# Fitting an antibody Fv to a sigma-70 region 2 domain

The target is an RNA polymerase sigma-70 region 2 domain-containing protein from Thermomonosporaceae, possibly just one domain of it. Its site combines an arginine-rich helix, a more hydrophobic helical patch and a tryptophan-bearing loop.

Target sequence: MTLEPPPDRELWIRARDGDERAFGELFDRHSRTIYNYCFRRTADWSAAEDLTSVVFMETWRRRAKVRLSTDSLLPWLYGVAANVLNNHRRSLRAASWFGWDVAEVEPVTVRVCEDV

Starting Fv: VH: EVQLQESGPSLVKPSQTLSLTCSVTGDSVTNQERSWIRKFPGNKLEYMGYIDVPGDTGYHPSLKSRISITRDTSKNQYYLQLNSVTTEDTATYYCASLEQGVWGAGTTVTVSS VL: DIVLTQSPATLSVTPGDSVSLSCRASQSIRDFLHWYQQKSHESPRLLIKYATTRMSGIPSRFSGSGSGTDFTLSINSVETEDFGMYFCQQNMQLPDTFGGGTKLEIK

Predicted complex (target, then binder):
Amino acid sequence: MTLEPPPDRELWIRARDGDERAFGELFDRHSRTIYNYCFRRTADWSAAEDLTSVVFMETWRRRAKVRLSTDSLLPWLYGVAANVLNNHRRSLRAASWFGWDVAEVEPVTVRVCEDV
Amino acid sequence: EVQLQESGPSLVKPSQTLSLTCSVTGDSVTNQERSWIRKFPGNKLEYMGYIDVPGDTGYHPSLKSRISITRDTSKNQYYLQLNSVTTEDTATYYCASLEQGVWGAGTTVTVSS
Amino acid sequence: DIVLTQSPATLSVTPGDSVSLSCRASQSIRDFLHWYQQKSHESPRLLIKYATTRMSGIPSRFSGSGSGTDFTLSINSVETEDFGMYFCQQNMQLPDTFGGGTKLEIK
């Protein structure tokens, strides 16, 4: 019997059915990636924590509408993160002062990808 | 198993554009943030930039005026274009998916007359 | 940019020795520090992620410690396959930066 961790797709099928522990494993697996994605675009530890939480809450809330085309949830999570950052984007101008990308967008129309 | 492999010219003349291809196998090119890193003579590594899952890009400030990172989902490839090269751009170029810790073997590019 | 300073530059040892490699950051990077091994003509190999988390398939003789600015990669009982280049990487702040490397070579 193999003890390899299950691929995201297996955990996601269980999470779609309401398995909070399977979703928790996906969170443990990917939260630092999403946090780093957000921090690198905000340069604000508190904002990055808040935005990461929003990404995973939105993913859980919309779980019934998401079907993975790959063995990874990351493409969906990155799509949600981009949308969440768009909603937060006025504070991203401050982050660009540290020498990387600026996300200059108008306030809010949230679109999330149901397939990736 | 995810694998990355760089391809492109080994010699480029000053002022020309360096174009490299990274071929991705074992995963879709859109499933991870994809980066280009280069190692100069003397073993100094420089993070050049990325293209993320949605397709947004970020570039090192010193390169921002002359770098472009793009991808082609149908070929499962992503690309580096570096304009107006000089001999200081001589390096080994790597494509990488740093979140996965997966790098190509690197391709050495010499910029010389 | 966050500067990562690795020491020593070269470490000459006999198989069976235990060694520690240092990586120091110019400012706190919390635990966003990662360790790689690169042998001649090979792709870099991720050993340790987030300062202490050993990647699947990496022998238990490799371990990482530290946080903030001071980080250590330890190799207990070096084997002949362990000789090569070791470098650290931070991904807390763009641009990602890398240490200058430590060469582990046979005495």

All structures and binding outcomes here are computed predictions, not measurements. Numbering is sequential along each chain. Antibody residues are labelled heavy-chain or light-chain, and the rest are the target's. Each candidate is built on and compared with the baseline, the best design so far.

## 1. Heavy-chain N31Y and E99D, light-chain R30Y and M92F

Heavy-chain N31 rests against P75, and heavy-chain E99 hydrogen-bonds to T33. Light-chain R30 hydrogen-bonds to Y35 and touches W45, while light-chain M92 lies against F39 and W45.

This candidate is expected to be a much weaker binder. It has no reliable placement on the target, so the cause is unclear, though the added rings may crowd the interface.

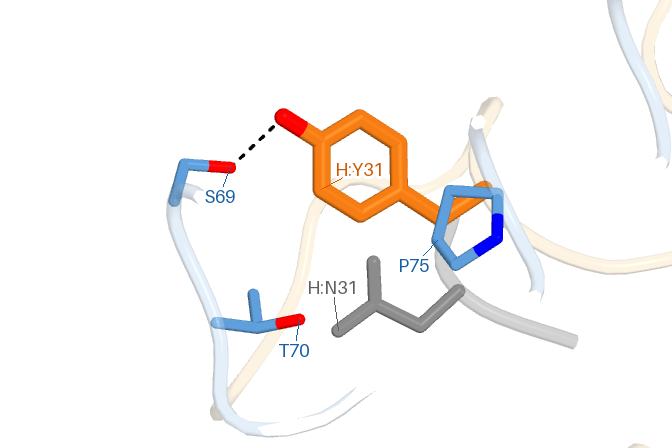
Heavy-chain N31Y near S69, T70 and P75, with the old side chain gray, the new one orange and target residues blue. Dashes in these pictures mark polar contacts in a single prediction; the text counts only contacts that most of the models share.

## 2. Heavy-chain Y50R, light-chain Y50S

Heavy-chain Y50 hydrogen-bonds to R41 and leans on both R41 and W100. Light-chain Y50 lies against R32.

Replacing these tyrosines is expected to hurt badly, and the baseline stands. No dependable complex emerges. Plausibly, arginine is repelled by R41, while serine is too small to cover R32.

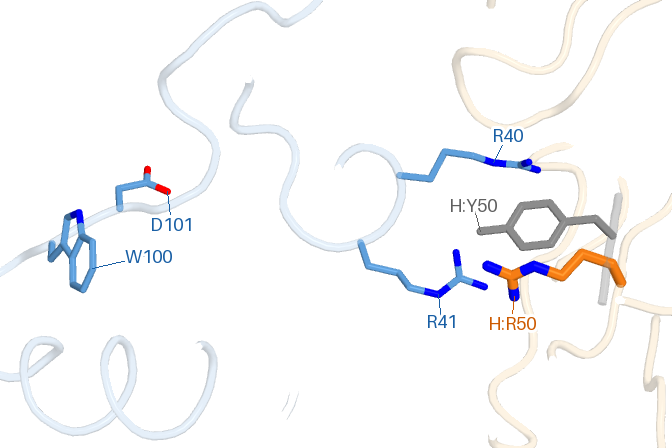
Heavy-chain Y50R with target R40, R41, W100 and D101.

## 3. Heavy-chain N31A, light-chain M92F

Heavy-chain N31, against P75, is trimmed, while light-chain M92, against F39 and W45, becomes aromatic.

A much weaker binder is expected, with an uncertain orientation. Candidate 1 shares light-chain M92F, hinting that flexible methionine fits where a rigid ring cannot, but both candidates also change heavy-chain N31.

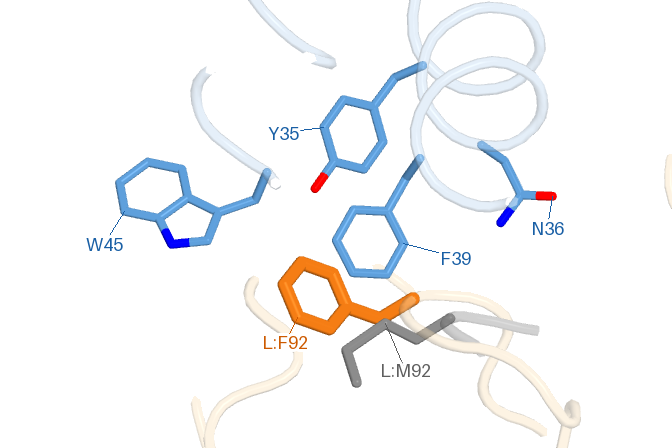
Light-chain M92F with target Y35, N36, F39 and W45.

## 4. Heavy-chain N31Q, V53D and P54A, light-chain N91T

Heavy-chain N31, V53 and P54 cover P75, Y78 and A82, respectively. Light-chain N91 makes a backbone hydrogen bond to N36.

The set is expected to hurt considerably and is dropped. Its contacts cannot be assigned. One suspect is the aspartate, since burying a charge against Y78 would be costly.

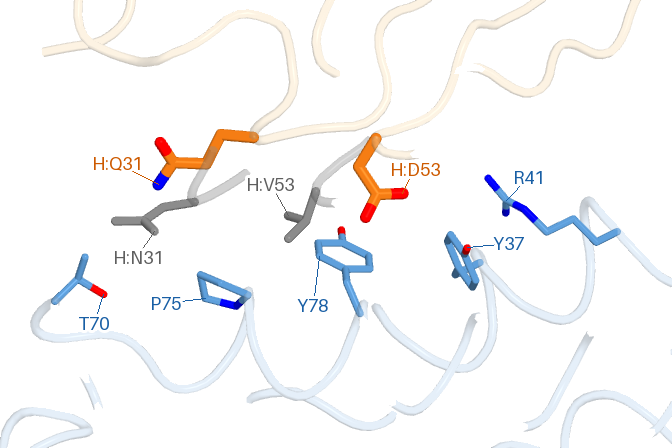
Heavy-chain V53D and N31Q with target Y37, R41, P75 and Y78.

## 5. Light-chain D31Y and Y50N

Both original residues engage R32: light-chain D31 through a salt bridge, light-chain Y50 through packing.

The candidate is expected to be a weaker binder. Its geometry is unresolved, but R32 probably loses both a countercharge and the ring it rested on.

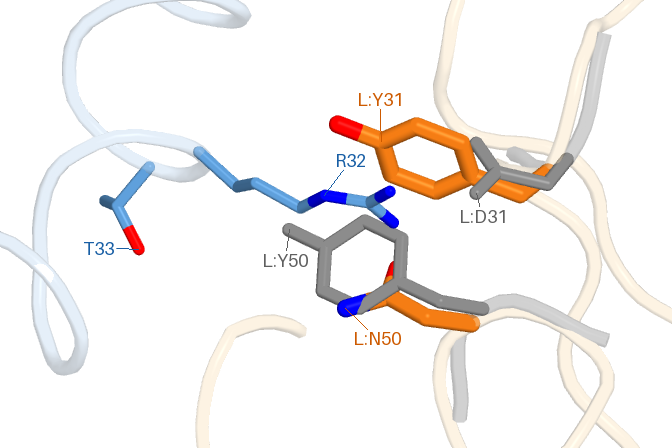
Light-chain Y50N and D31Y, laid onto the earlier design's pose, with target R32 and T33.

## 6. Heavy-chain E33D and T57P

Heavy-chain E33, in CDR-H1, forms salt bridges with R40 and R41. Heavy-chain T57, in CDR-H2, has no lasting target contact.

These mutations are expected to hurt severely, leaving the starting Fv as the baseline. There is no trustworthy pose to inspect. Aspartate may be too short to span the arginines, or proline may distort CDR-H2.

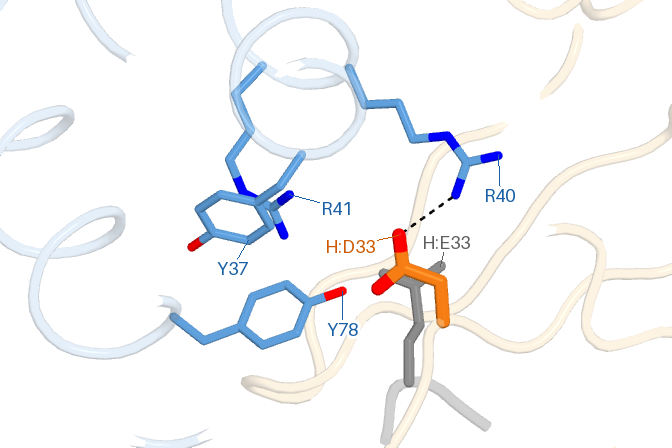
Heavy-chain E33D with target Y37, R40, R41 and Y78.

## 7. Light-chain F32V and N91Y

Light-chain F32, in CDR-L1, sits against Y35 and N36. Light-chain N91, in CDR-L3, has its backbone hydrogen bond to N36.

This candidate is expected to be a stronger binder and becomes the baseline. Light-chain Y91 now lies against R40, and light-chain Y50 gains a hydrogen bond to N36. The valine makes no consistent contact, light-chain R30 releases Y35 and W45, and heavy-chain Y47 loses its hydrogen bond to R40. Aromatic packing on the arginine may outweigh those losses.

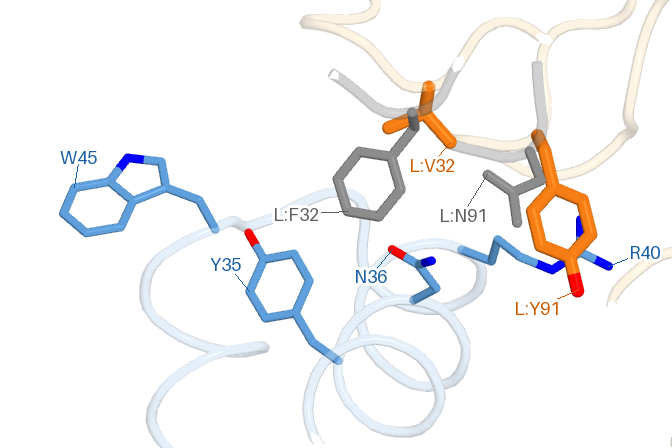
Light-chain F32V and N91Y with target Y35, N36, R40 and W45.

## 8. Heavy-chain Y50L, light-chain Y50W

Heavy-chain Y50 touches and hydrogen-bonds to R41. Light-chain Y50, in CDR-L2, covers R32 and hydrogen-bonds to N36.

The pair is expected to help, and both mutations carry forward. The pose shifts, with tryptophan spreading across R32 and N36 while leucine only grazes R41. Light-chain Y91 gains a backbone hydrogen bond to N36, and light-chain L94 reaches F98. The broader ring may suit this helix, or the smaller leucine may let the Fv settle differently.

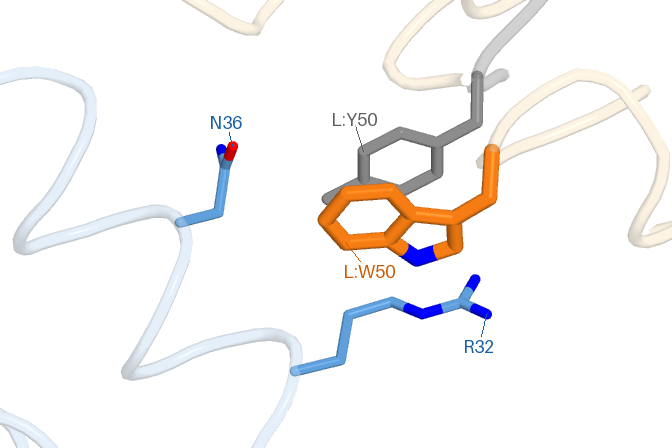
Light-chain Y50W with target R32 and N36.

## 9. Heavy-chain L50Q and G55V

Within CDR-H2, heavy-chain L50 brushes R41, and heavy-chain G55 has no regular target partner.

The expectation is a much weaker binder, so neither mutation stays. Glutamine only skims R40 and R41, valine finds no partner, and heavy-chain D52 stops packing against Y37. Replacing a flexible glycine with branched valine may strain the loop.

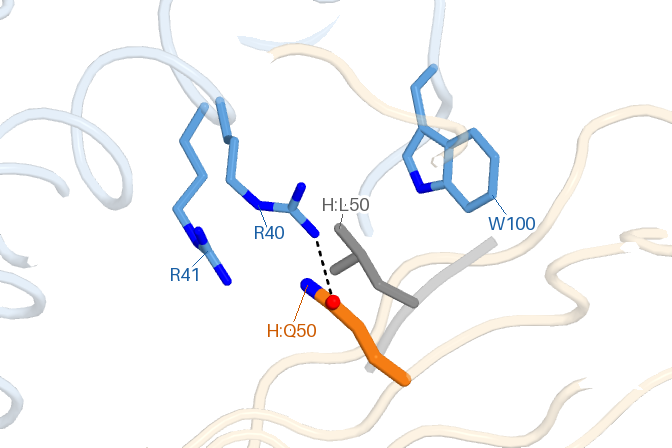
Heavy-chain L50Q with target R40, R41 and W100.

## 10. Heavy-chain E33K and T57N

Heavy-chain E33 still pairs with R40 and R41, while heavy-chain T57 makes no persistent contact.

This combination is expected to hurt greatly, and no convincing pose remains. Charge reversal is the likely cause, since lysine would face the same arginines that attracted glutamate.

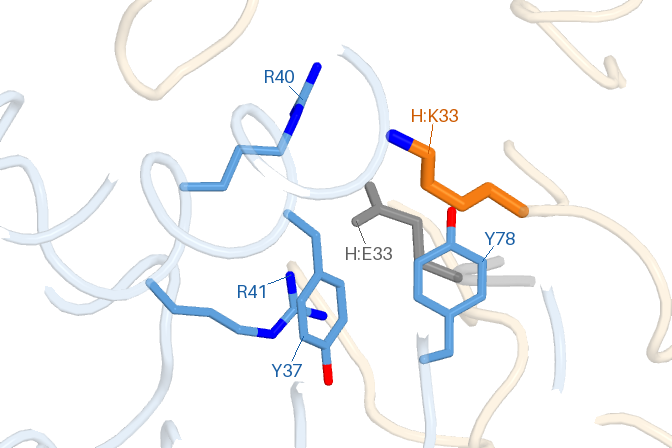
Heavy-chain E33K with target Y37, R40, R41 and Y78.

## 11. Heavy-chain L50R, D52R and T57S, light-chain L94V

Heavy-chain D52 forms a salt bridge with R41 and both touches and hydrogen-bonds to Y37. Heavy-chain L50 grazes R41, heavy-chain T57 lacks a stable contact, and light-chain L94 meets R40 and F98.

A far weaker binder is expected, and the baseline holds. The placement is uncertain, but removing an acid and adding arginines beside R41 probably turns attraction into repulsion.

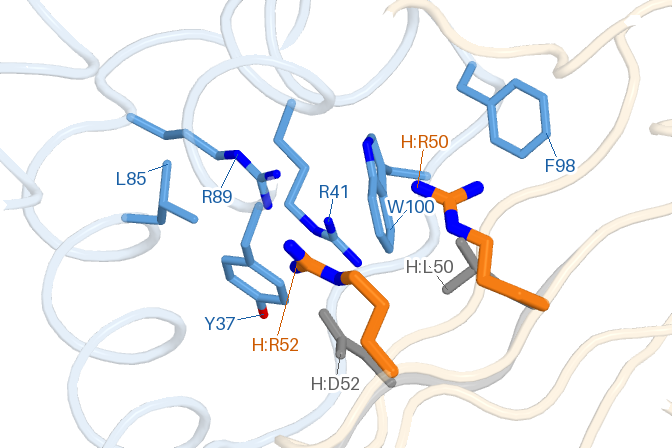
Heavy-chain D52R and L50R, laid onto the earlier design's pose, with target Y37, R41, F98 and W100.

## 12. Heavy-chain L50M and D52E

Heavy-chain L50 lightly touches R41, and heavy-chain D52 engages Y37 and R41. Both mutations preserve charge.

Together they are expected to hurt and are not kept. Glutamate retains the hydrogen bond and salt bridge but loses the packing against Y37, while methionine only brushes R40 and R41. Candidate 9 loses the same packing, suggesting that a close fit matters alongside charge.

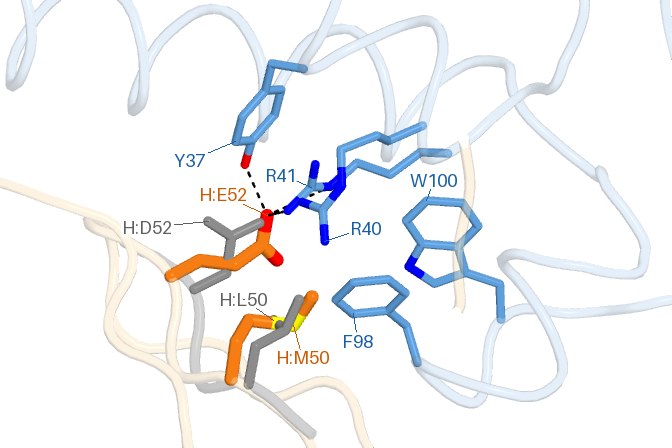
Heavy-chain D52E and L50M with target Y37, R40, R41 and W100.

## 13. Heavy-chain G55S, light-chain D31T

Heavy-chain G55 has no sustained contact, and in this baseline light-chain D31 only just reaches R32.

The candidate is expected to be a much weaker binder and is set aside. Neither new residue engages the target consistently. The Fv shifts, heavy-chain E99 loses its hydrogen bond to T33, and light-chain W50 comes off R32 and N36. Losing either glycine's flexibility or the charge near R32 could be responsible.

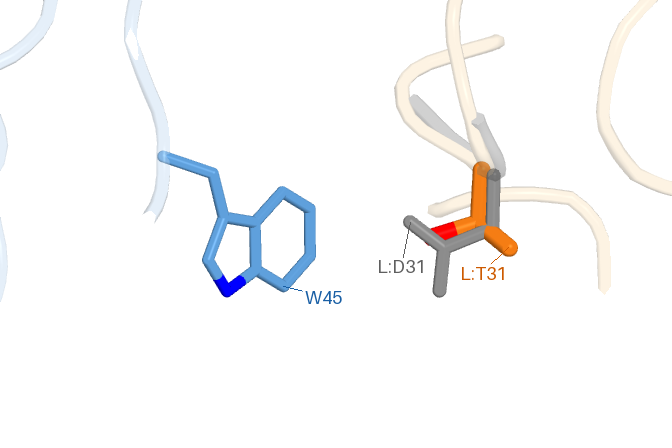
Light-chain D31T, with the old binder laid onto the new pose and target W45 drawn.

## 14. Heavy-chain Q32F, light-chain T53I

Heavy-chain Q32 makes glancing contact with L74 and Y78, as light-chain T53 does with R32.

These mutations are expected to help, and both join the baseline. Phenylalanine settles against L74 and Y78, whereas isoleucine still only skims R32. Better coverage of the hydrophobic patch is a plausible reason, though neither mutation is tested alone.

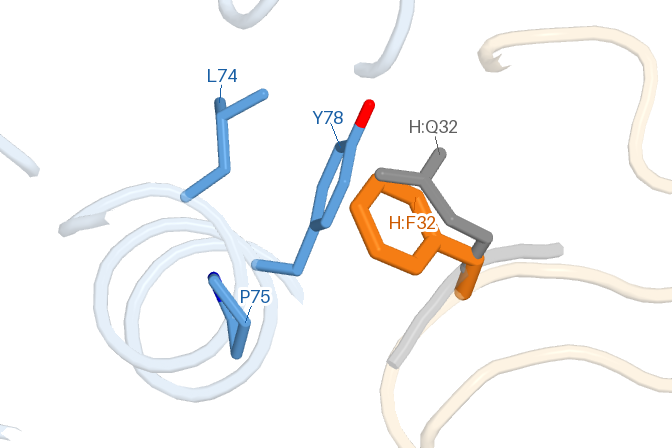
Heavy-chain Q32F with target L74, P75 and Y78.

## 15. Heavy-chain S28D, T30P, F32Y and G58F

Heavy-chain S28 and T30 have no regular target contacts. Heavy-chain F32 covers L74 and Y78, and heavy-chain G58 grazes F98, G99 and W100.

A stronger binder is expected, and all four mutations are kept. Tyrosine adds P75 to its predecessor's contacts, and the new phenylalanine lies against G99 and W100. Heavy-chain D56 reaches V102, while heavy-chain Y47 and light-chain L94 release F98. Heavy-chain D28 and P30 remain unengaged. Wider aromatic coverage may explain the gain, although changes in loop shape could contribute.

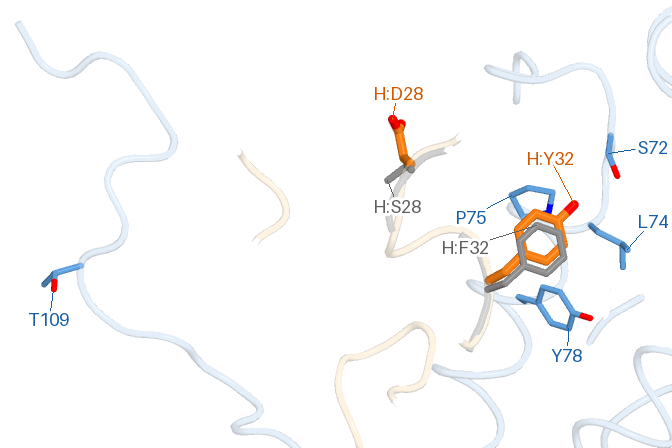
Heavy-chain F32Y and S28D with target S72, L74, P75 and Y78.

## What this target wants

Candidate 15 is the best design and is expected to be a much stronger binder than the starting Fv, with a confidently predicted interface. It carries heavy-chain S28D, T30P, Q32Y, Y50L and G58F, and light-chain F32V, Y50W, T53I and N91Y.

Final Fv: VH: EVQLQESGPSLVKPSQTLSLTCSVTGDDVPNYERSWIRKFPGNKLEYMGLIDVPGDTFYHPSLKSRISITRDTSKNQYYLQLNSVTTEDTATYYCASLEQGVWGAGTTVTVSS VL: DIVLTQSPATLSVTPGDSVSLSCRASQSIRDVLHWYQQKSHESPRLLIKWATIRMSGIPSRFSGSGSGTDFTLSINSVETEDFGMYFCQQYMQLPDTFGGGTKLEIK

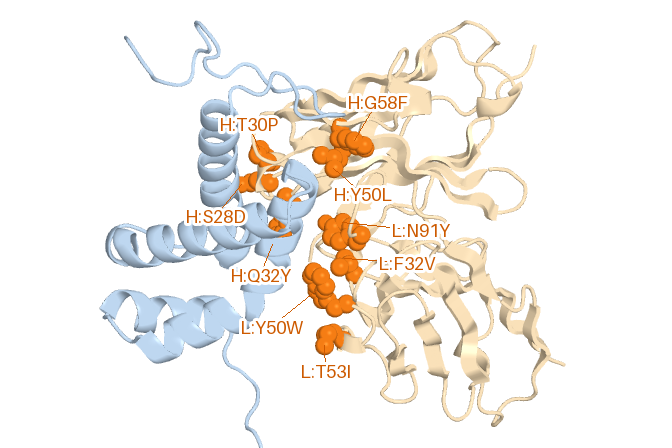
The whole final complex, with the target pale blue, the binder pale orange and side chains that differ from the start as orange spheres.

The predictions favor acids facing the target's arginines: heavy-chain E33 at R40 and R41, heavy-chain D52 at R41, light-chain D96 at R40 and light-chain D31 at R32. Length seems to matter, with glutamate preferred at heavy-chain 33 and aspartate at heavy-chain 52. Heavy-chain E99 adds a hydrogen bond to T33.

Around those charges, they favor aromatic rings: light-chain W50 over R32, T33 and N36, light-chain Y91 on R40, heavy-chain Y32 on L74, P75 and Y78, and heavy-chain F58 on G99 and W100. Nonpolar heavy-chain L50, V53 and P54 and light-chain M92 and L94 fill out the packing.

Because every candidate combines mutations, these individual preferences remain inferences. With that caution, the predictions argue against positive charge at heavy-chain 33, 50 or 52, small polar residues at light-chain 50, and replacing heavy-chain N31 or G55 or light-chain D31 or M92.